# Side-chain choices in a minibinder for an eL8-family protein

The target is a protein from Veillonellaceae that contains a ribosomal protein eL8/eL30/eS12/Gadd45 domain, and its designed partner is a helical minibinder of 73 residues.

Target sequence: MTLEELKDSDFVVGMKETERAIEKREASAVFIASDCDERISAPLLSACQASDIPAIQEFTKKEIGRACGIKVKAAAAAVLKKR

Starting binder sequence: SSMRLSSLLRAGETSLIALEMARKEAVRMFEAGEYEELARAIREHKSIAEYMLHYYIADIPREAAEFIHEVLN

Backbone model:
């Protein structure tokens, strides 16, 4: 999945919102920044693996933030399932 | 004073309730113009402050988030 697909999706941004989307089974894919501390990336990756959600880890915080339409870096984002 | 935020950040290492209080206090300090005190607390507790920033990014006003990120660099 690409940054363009994230940009064009229904998504949430941030670690808290991403974790909530995973827990509620609302996430179809998760972007985890390639340049964040293990303290941030490890629990998100573990949650994705436990729920069989694809984790995309090839993009930086800057790239993810930009794709989500915000002017700050973002460590994570979740693509939401269609209703 | 930066002492309240520093105490909340330290407690935030093990308590999500304390971390949320730290987020609120950091935002209050930024909006009140207490930039030096905010920066001091952030620099003193860089690891947990960076975690707080990215955990709560959707809840932090963008200018405050930018300021905190600059301090962490």
């Amino acid at each position: 999945m690409t940054l363009e697909e994230l940009k064009d999706s229904d998504f949430v941004v941030g670690m808290k919102e991403t974790e909530r989307a995973i827990e509620k089974r609302e996430a179809s894919a998760v972007f985890i920044a390639s340049d964040c501390d293990e303290r941030i990336s490890a629990p998100l990756l573990s949650a994705c693996q436990a729920s069989d959600i694809p984790a995309i880890q090839e993009f930086t915080k800057k790239e993810i933030g930009r794709a989500c339409g915000i002017k700050v870096k973002a460590a994570a984002a979740a693509v939401l399932k269609k209703r | 004073s930066s002492m309240r935020l520093s105490s909340l950040l330290r407690a935030g290492e093990t308590s999500l309730i304390a971390l949320e209080m730290a987020r609120k206090e950091a935002v209050r300090m930024f909006e009140a113009g207490e930039y030096e005190e905010l920066a001091r607390a952030i620099r003193e507790h860089k690891s947990i402050a960076e975690y707080m920033l990215h955990y709560y990014i959707a809840d932090i006003p963008r200018e405050a988030a930018e300021f905190i990120h600059e301090v962490l660099n």

The site on the target brings together helical residues M15, K16, E17, E19, R39, I40 and K61, strand residue V13, loop residue G14, and a loop running from I70 to A75. It is a mixed surface, with hydrophobic side chains among mostly positive charges, and the binder meets it chiefly through helix 4. All structures and binding outcomes here are computed predictions, so experiments might tell a different story.

Each variant is made from, and compared with, the best design so far, which I call the parent sequence.

## Helix 4 against the target's loop and helices

I57->Q is predicted to be binding-neutral. The binder's isoleucine, on helix 4, rests against target V72, whereas glutamine lies against target A74 and hydrogen-bonds to the backbone of K73. The new contacts plausibly make up for the lost hydrophobic one, and the starting design remains the parent sequence.

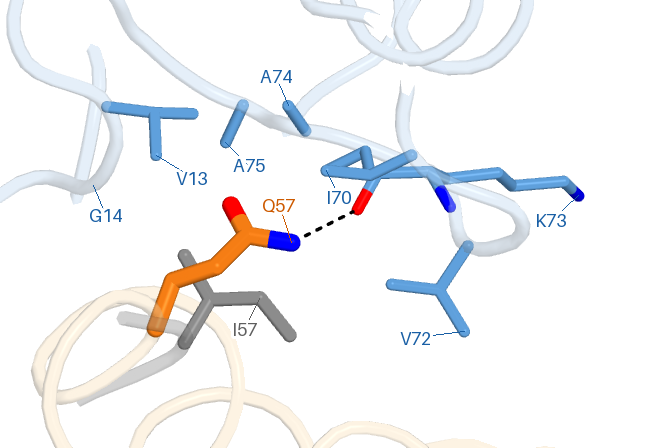
I57->Q, with the old side chain in gray, the new one in orange, and target residues including V72, K73 and A74 in blue. These views use one predicted model apiece and draw its polar contacts as dashes; the text counts only contacts that most of the models share.

The predicted affinity of the Y55->D variant comes out far behind that of the parent sequence. This helix 4 tyrosine lies against target M15 and K16 and shares a main-chain hydrogen bond with K16. With aspartate, the binder cannot be placed reliably, perhaps because a short carboxylate is poor cover for methionine and the hydrocarbon stem of lysine.

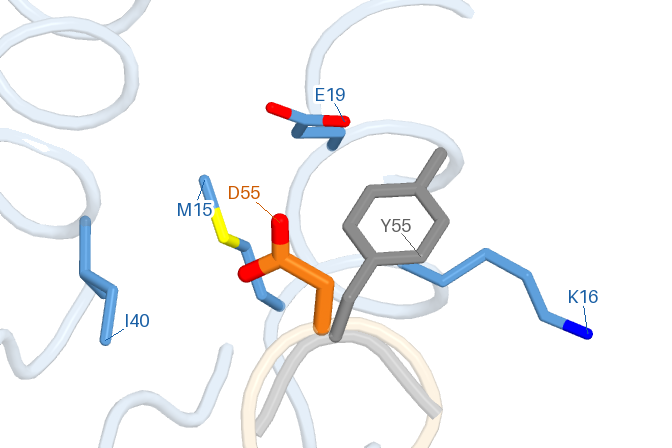
Y55->D laid onto the parent's pose, beside target M15, K16, E19 and I40.

For binding the target, Y51->Q is expected to make the binder far inferior to the parent sequence. Binder Y51, one turn before Y55, nestles against target M15, R39 and I40. The glutamine variant has no dependable bound arrangement, and I suspect that a flexible amide cannot replace the broad face of the ring.

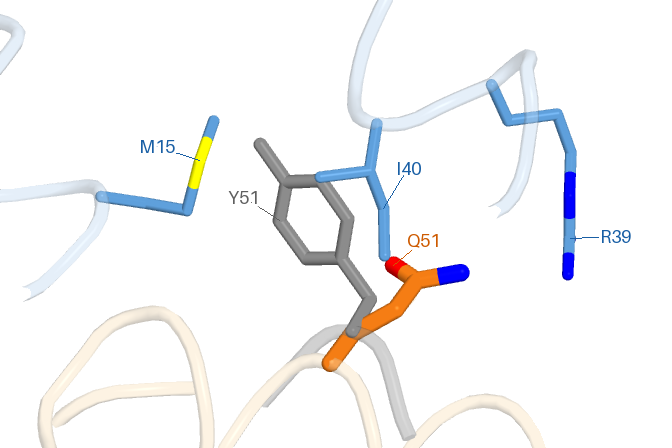
Y51->Q among target M15, R39 and I40.

I48->V is neutral for modelled binding. Both side chains only graze target R39 from this part of helix 4, so trimming away a carbon seems to cost little contact. The parent sequence keeps isoleucine.

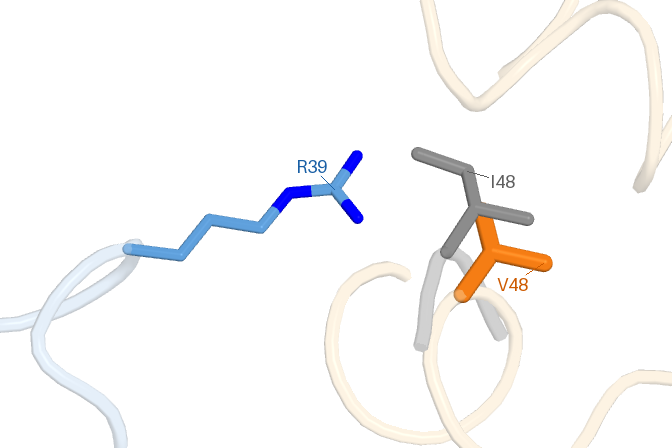
I48->V next to target R39.

The computed affinity of the Y51->I variant falls far short of the parent's. Isoleucine still meets target R39 and I40 but loses M15, and a new contact between binder H69 and target V72 does not compensate. Hydrophobicity alone appears insufficient here, as the shorter, branched side chain does not span the patch that tyrosine covers.

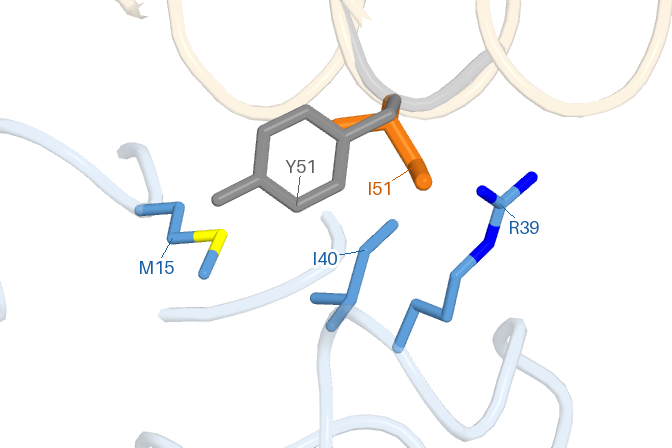
Y51->I with target M15, R39 and I40.

I57->V leaves the binder on par with the parent sequence in predicted binding. Where isoleucine sits firmly on target V72, valine only brushes V13, G14, I70, V72 and K73. Close packing on V72 from this position therefore looks dispensable, although with nothing gained, isoleucine stays.

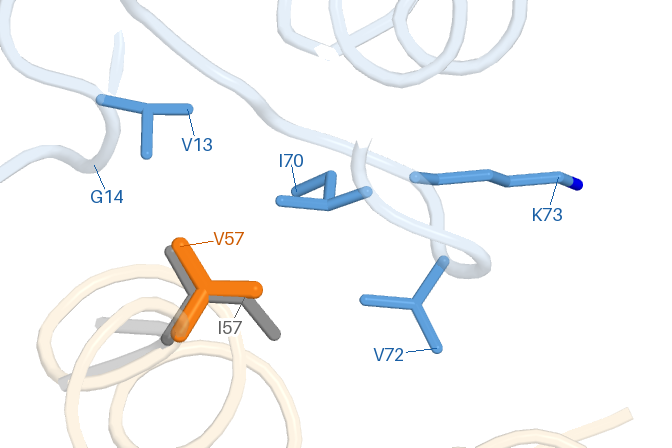
I57->V near target V13, G14, I70, V72 and K73.

Y55->N is a large loss for predicted binding. No trustworthy complex emerges to show what replaces the tyrosine's contacts with target M15 and K16. Since neutral asparagine fails as aspartate does, the missing ring is a likelier explanation than charge alone.

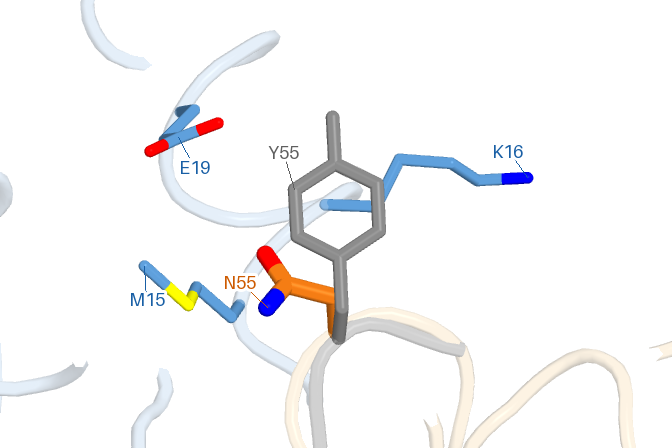
Y55->N superimposed on the parent's pose, with target M15, K16 and E19.

The modelled affinity of the H54->I variant comes out about even with the parent's. This helix 4 position keeps its main-chain hydrogen bond to target M15 and its contact with I40, but gives up A75. Elsewhere, binder I57 picks up target I70, binder A58 meets target E17, and binder H69 shifts its packing from target K73 to V72. These exchanges may roughly cancel, and histidine is retained.

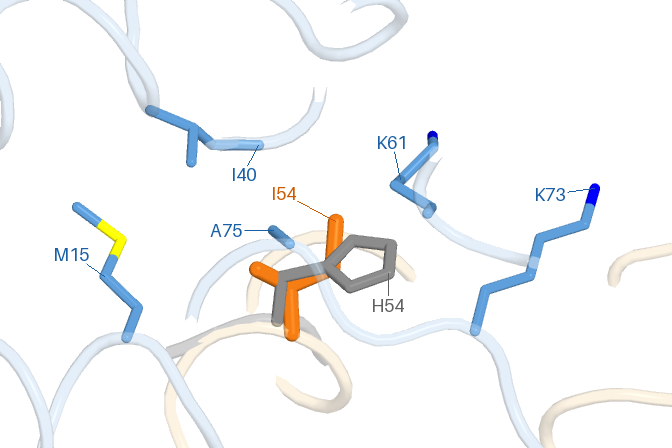
H54->I amid target M15, I40, K61, K73 and A75.

With Y55->Q, the binder is expected to bind far less well than the parent sequence. Glutamine reaches further than asparagine, yet it too yields no reliable placement. Extra length is apparently no substitute for the flat surface that tyrosine lays over target M15 and K16.

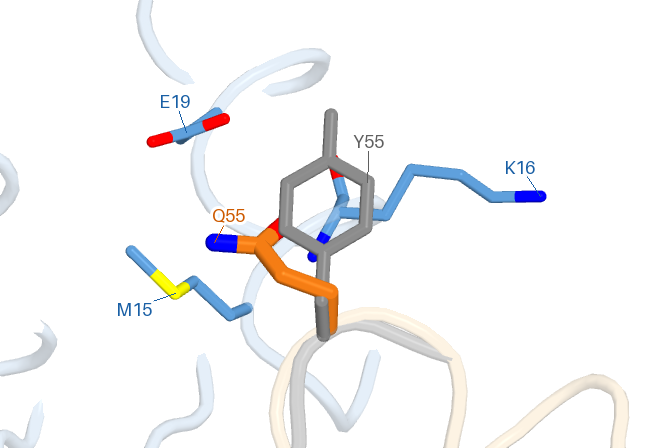
Y55->Q laid onto the parent's pose, near target M15, K16 and E19.

## Around target R39 and K16

E13->W is computed to be binding-neutral. On binder helix 1, a salt bridge to target R39 gives way to an indole lying against the same arginine, a common pairing in proteins. Binder H69 gains target V72, while binder Y51 and H54 lose their packing on target R39 and I40, respectively. It looks like an even trade, and the substitution is not carried forward.

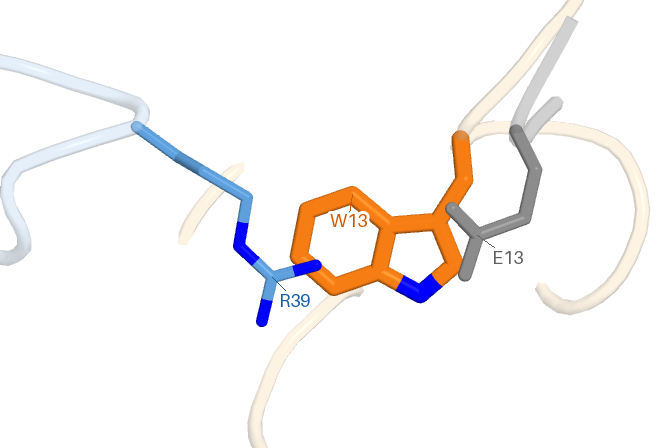
E13->W beside target R39.

In predicted affinity, the Y51->D variant trails the parent sequence by a wide margin. Aspartate could in principle pair with target R39, but no credible bound geometry is found. Any such attraction probably cannot repay the loss of the ring's contacts with target M15, R39 and I40.

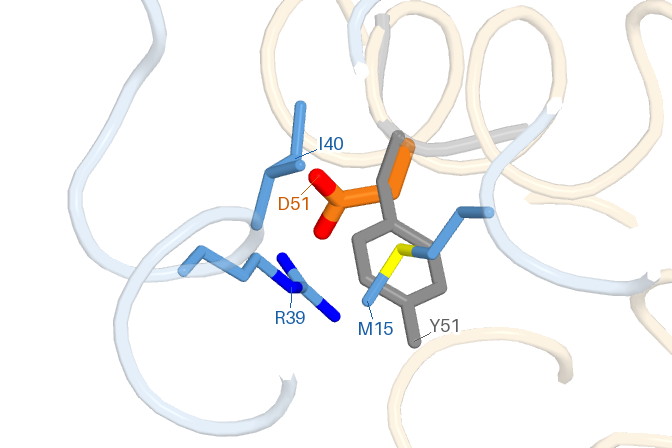
Y51->D superimposed on the parent's pose, with target M15, R39 and I40.

D59->Y is predicted to make a much poorer binder than the parent sequence. The aspartate, on helix 4, forms a salt bridge with target K16 while sitting close to the like charge of target E17. Tyrosine removes both the attraction and the repulsion, and the binder's placement becomes uncertain. The salt bridge may matter more, but one substitution cannot separate lost charge from added bulk.

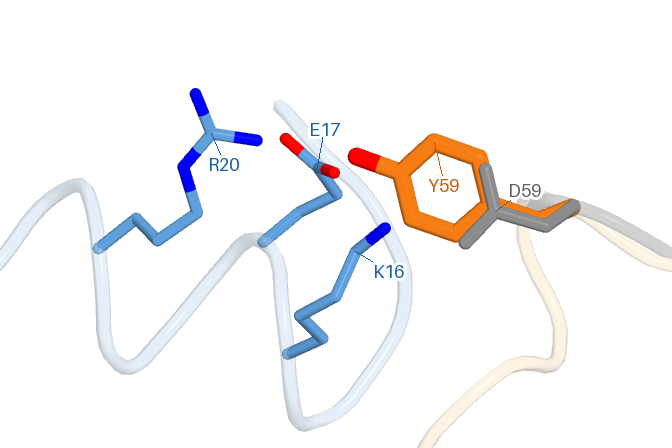
D59->Y laid onto the parent's pose, beside target K16, E17 and R20.

## The V72 loop and the M15 patch

I57->P is a heavy loss for modelled binding. Isoleucine's contact with target V72 is replaced by no well-defined interface. Proline lacks a backbone amide hydrogen and restricts the main chain, so it may distort this stretch of helix 4.

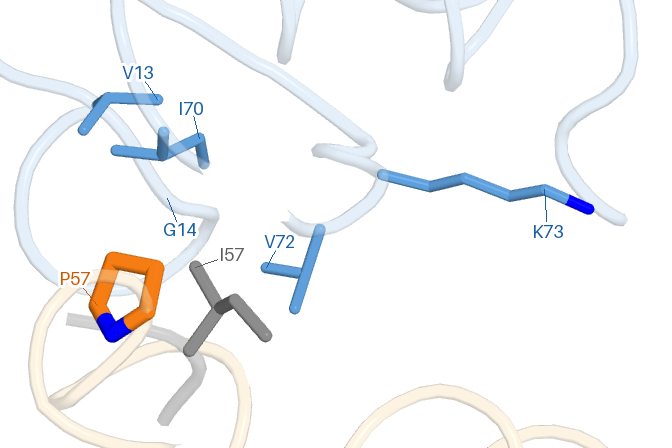
I57->P with target V13, G14, I70, V72 and K73.

The expected affinity of the Y51->R variant lands far below the parent's. No convincing complex is obtained, and arginine would bring a positive charge close to target R39 while removing the ring from M15 and I40. Given that glutamine, isoleucine and aspartate also fare badly, loss of the tyrosine's shape is the simplest common cause.

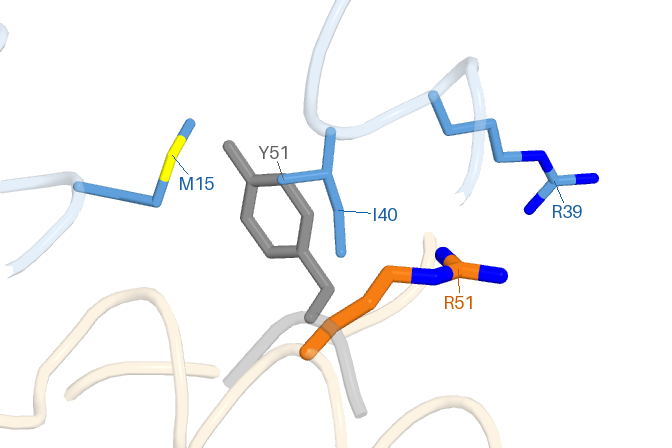
Y51->R alongside target M15, R39 and I40.

I57->N leaves the binder far inferior to the parent sequence in computed binding. With asparagine in place of the isoleucine on target V72, the binder has no reliable docking position. Asparagine may lack both the hydrophobicity of valine and the reach of glutamine, each of which is tolerated, but there are no contacts to confirm this.

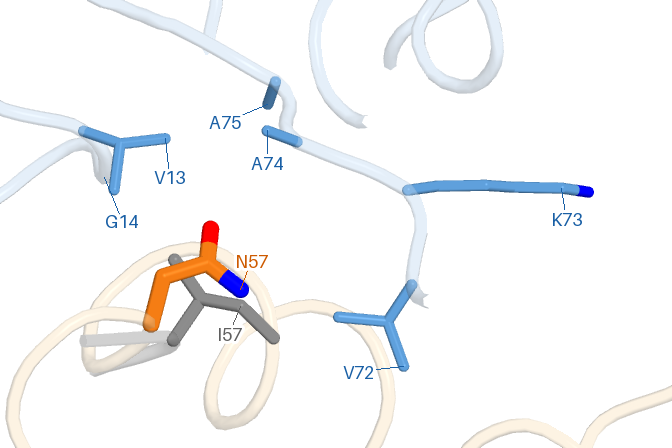
I57->N near target V13, G14 and V72 through A75.

I57->W is a loss for predicted binding. Tryptophan gives up target V72, spreads across V13, G14, I70 and A74, and hydrogen-bonds to the backbone of K73. These broader contacts do not explain the decline, though fitting so large a ring against the loop might involve strain.

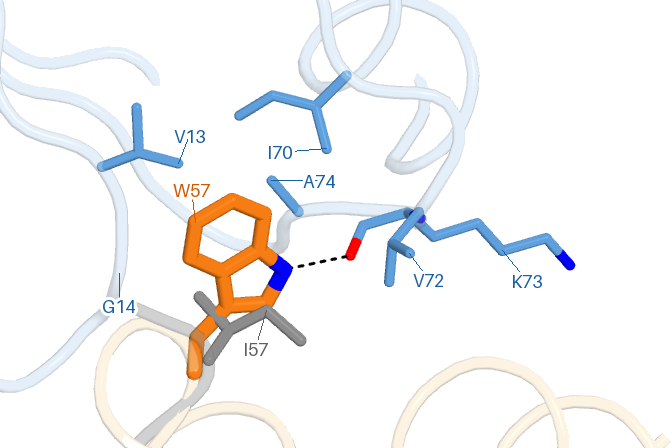
I57->W among target V13, G14, I70, V72, K73 and A74.

The modelled affinity of the Y55->I variant lags far behind the parent's. Isoleucine preserves the contact with target M15 and the main-chain hydrogen bond to K16, but no longer packs against that lysine, and binder Y51 also loses target M15. New contacts from binder A58 to target E17 and from binder H69 to target V72 do not rescue it. The Y55 ring may both cover the lysine and help seat the neighbouring tyrosine.

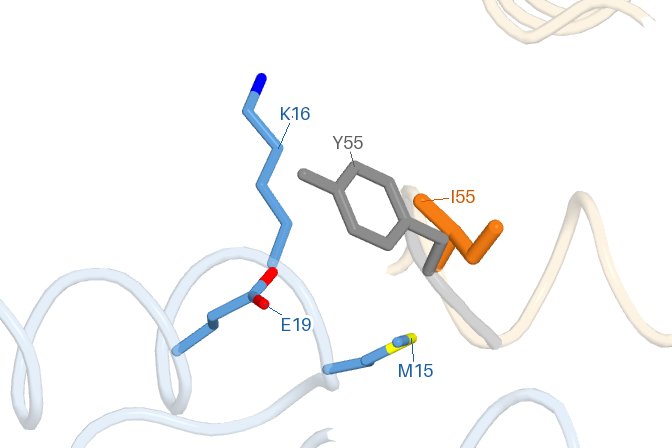
Y55->I with target M15, K16 and E19.

## Helix 3 and the flank of helix 4

Y35->R is predicted to make the binder superior to the parent sequence at binding the target. Neither residue at this helix 3 position makes lasting contact with the target. Elsewhere, binder E13 adds a hydrogen bond involving backbone with target R39, and binder H69 gains target V72, as it also does in several neutral or poorer variants. The effect is presumably indirect, and the contacts do not reveal its cause. This variant becomes the parent sequence.

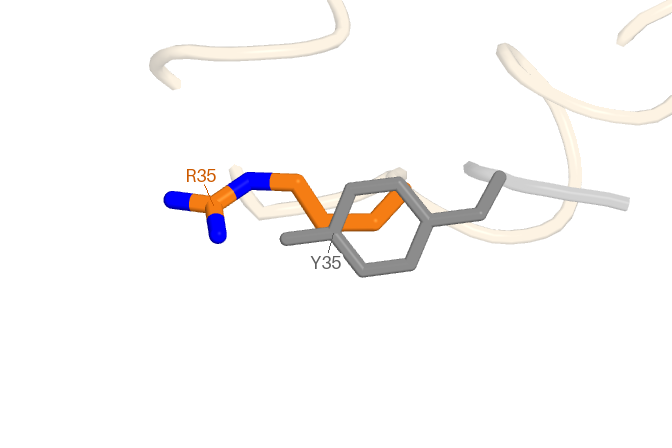
Y35->R, with no target residue near enough to be drawn.

L53->F, made on the R35 parent, is a gain for predicted binding. Leucine at this helix 4 position has no persistent target contact, whereas phenylalanine reaches target V72. Binder H54 and I57 both gain contact with target A74, and H54 hydrogen-bonds to the backbone of target A75, although binder E13 loses its added hydrogen bond. The ring seems to give the valine a hydrophobic partner and settle the helix against the loop. The substitution is kept.

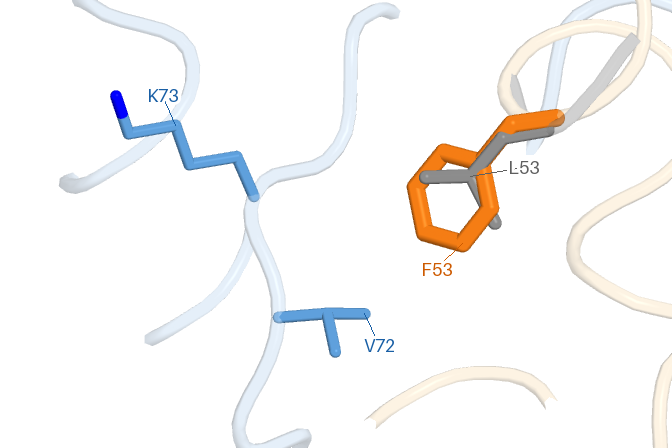
L53->F beside target V72 and K73.

## The interface as a whole

The best design of the series carries Y35->R + L53->F, and its predicted binding is far better than that of the starting design, with a confidently modelled interface.

Final binder sequence: SSMRLSSLLRAGETSLIALEMARKEAVRMFEAGEREELARAIREHKSIAEYMFHYYIADIPREAAEFIHEVLN

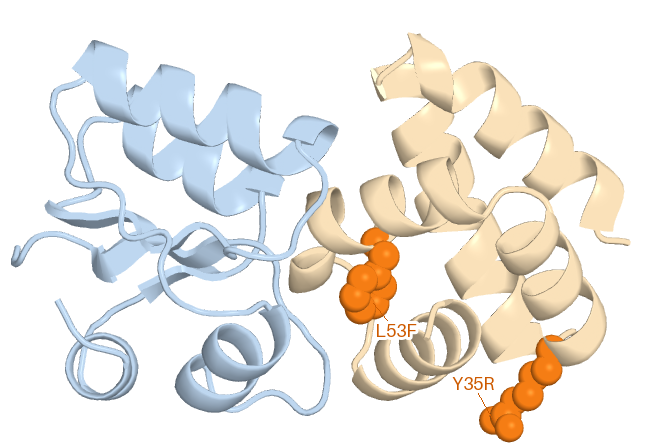
The whole final complex, with the target in pale blue, the binder in pale orange, and the side chains changed by Y35->R + L53->F as orange spheres.

The predictions favor a binder anchored by the helix 4 tyrosines, with Y51 spanning target M15, R39 and I40, and Y55 covering target M15 and K16. In the final model, Y55 also hydrogen-bonds to target E19. Every replacement tried at either position, whether polar, charged or aliphatic, is very costly, though other aromatics are untested. Binder D59, paired with target K16, is strongly preferred over tyrosine.

Against the target's loop, the predictions favor phenylalanine at binder position 53 and a moderately sized residue at 57, where isoleucine, valine and glutamine all serve. Proline and asparagine are the ones to avoid at 57, as is tryptophan to a lesser degree. Binder position 54 accepts histidine or isoleucine, both of which keep the main-chain hydrogen bond to target M15, and positions 13 and 48 tolerate the substitutions tried. Away from the contact surface, arginine is favored over tyrosine at binder position 35.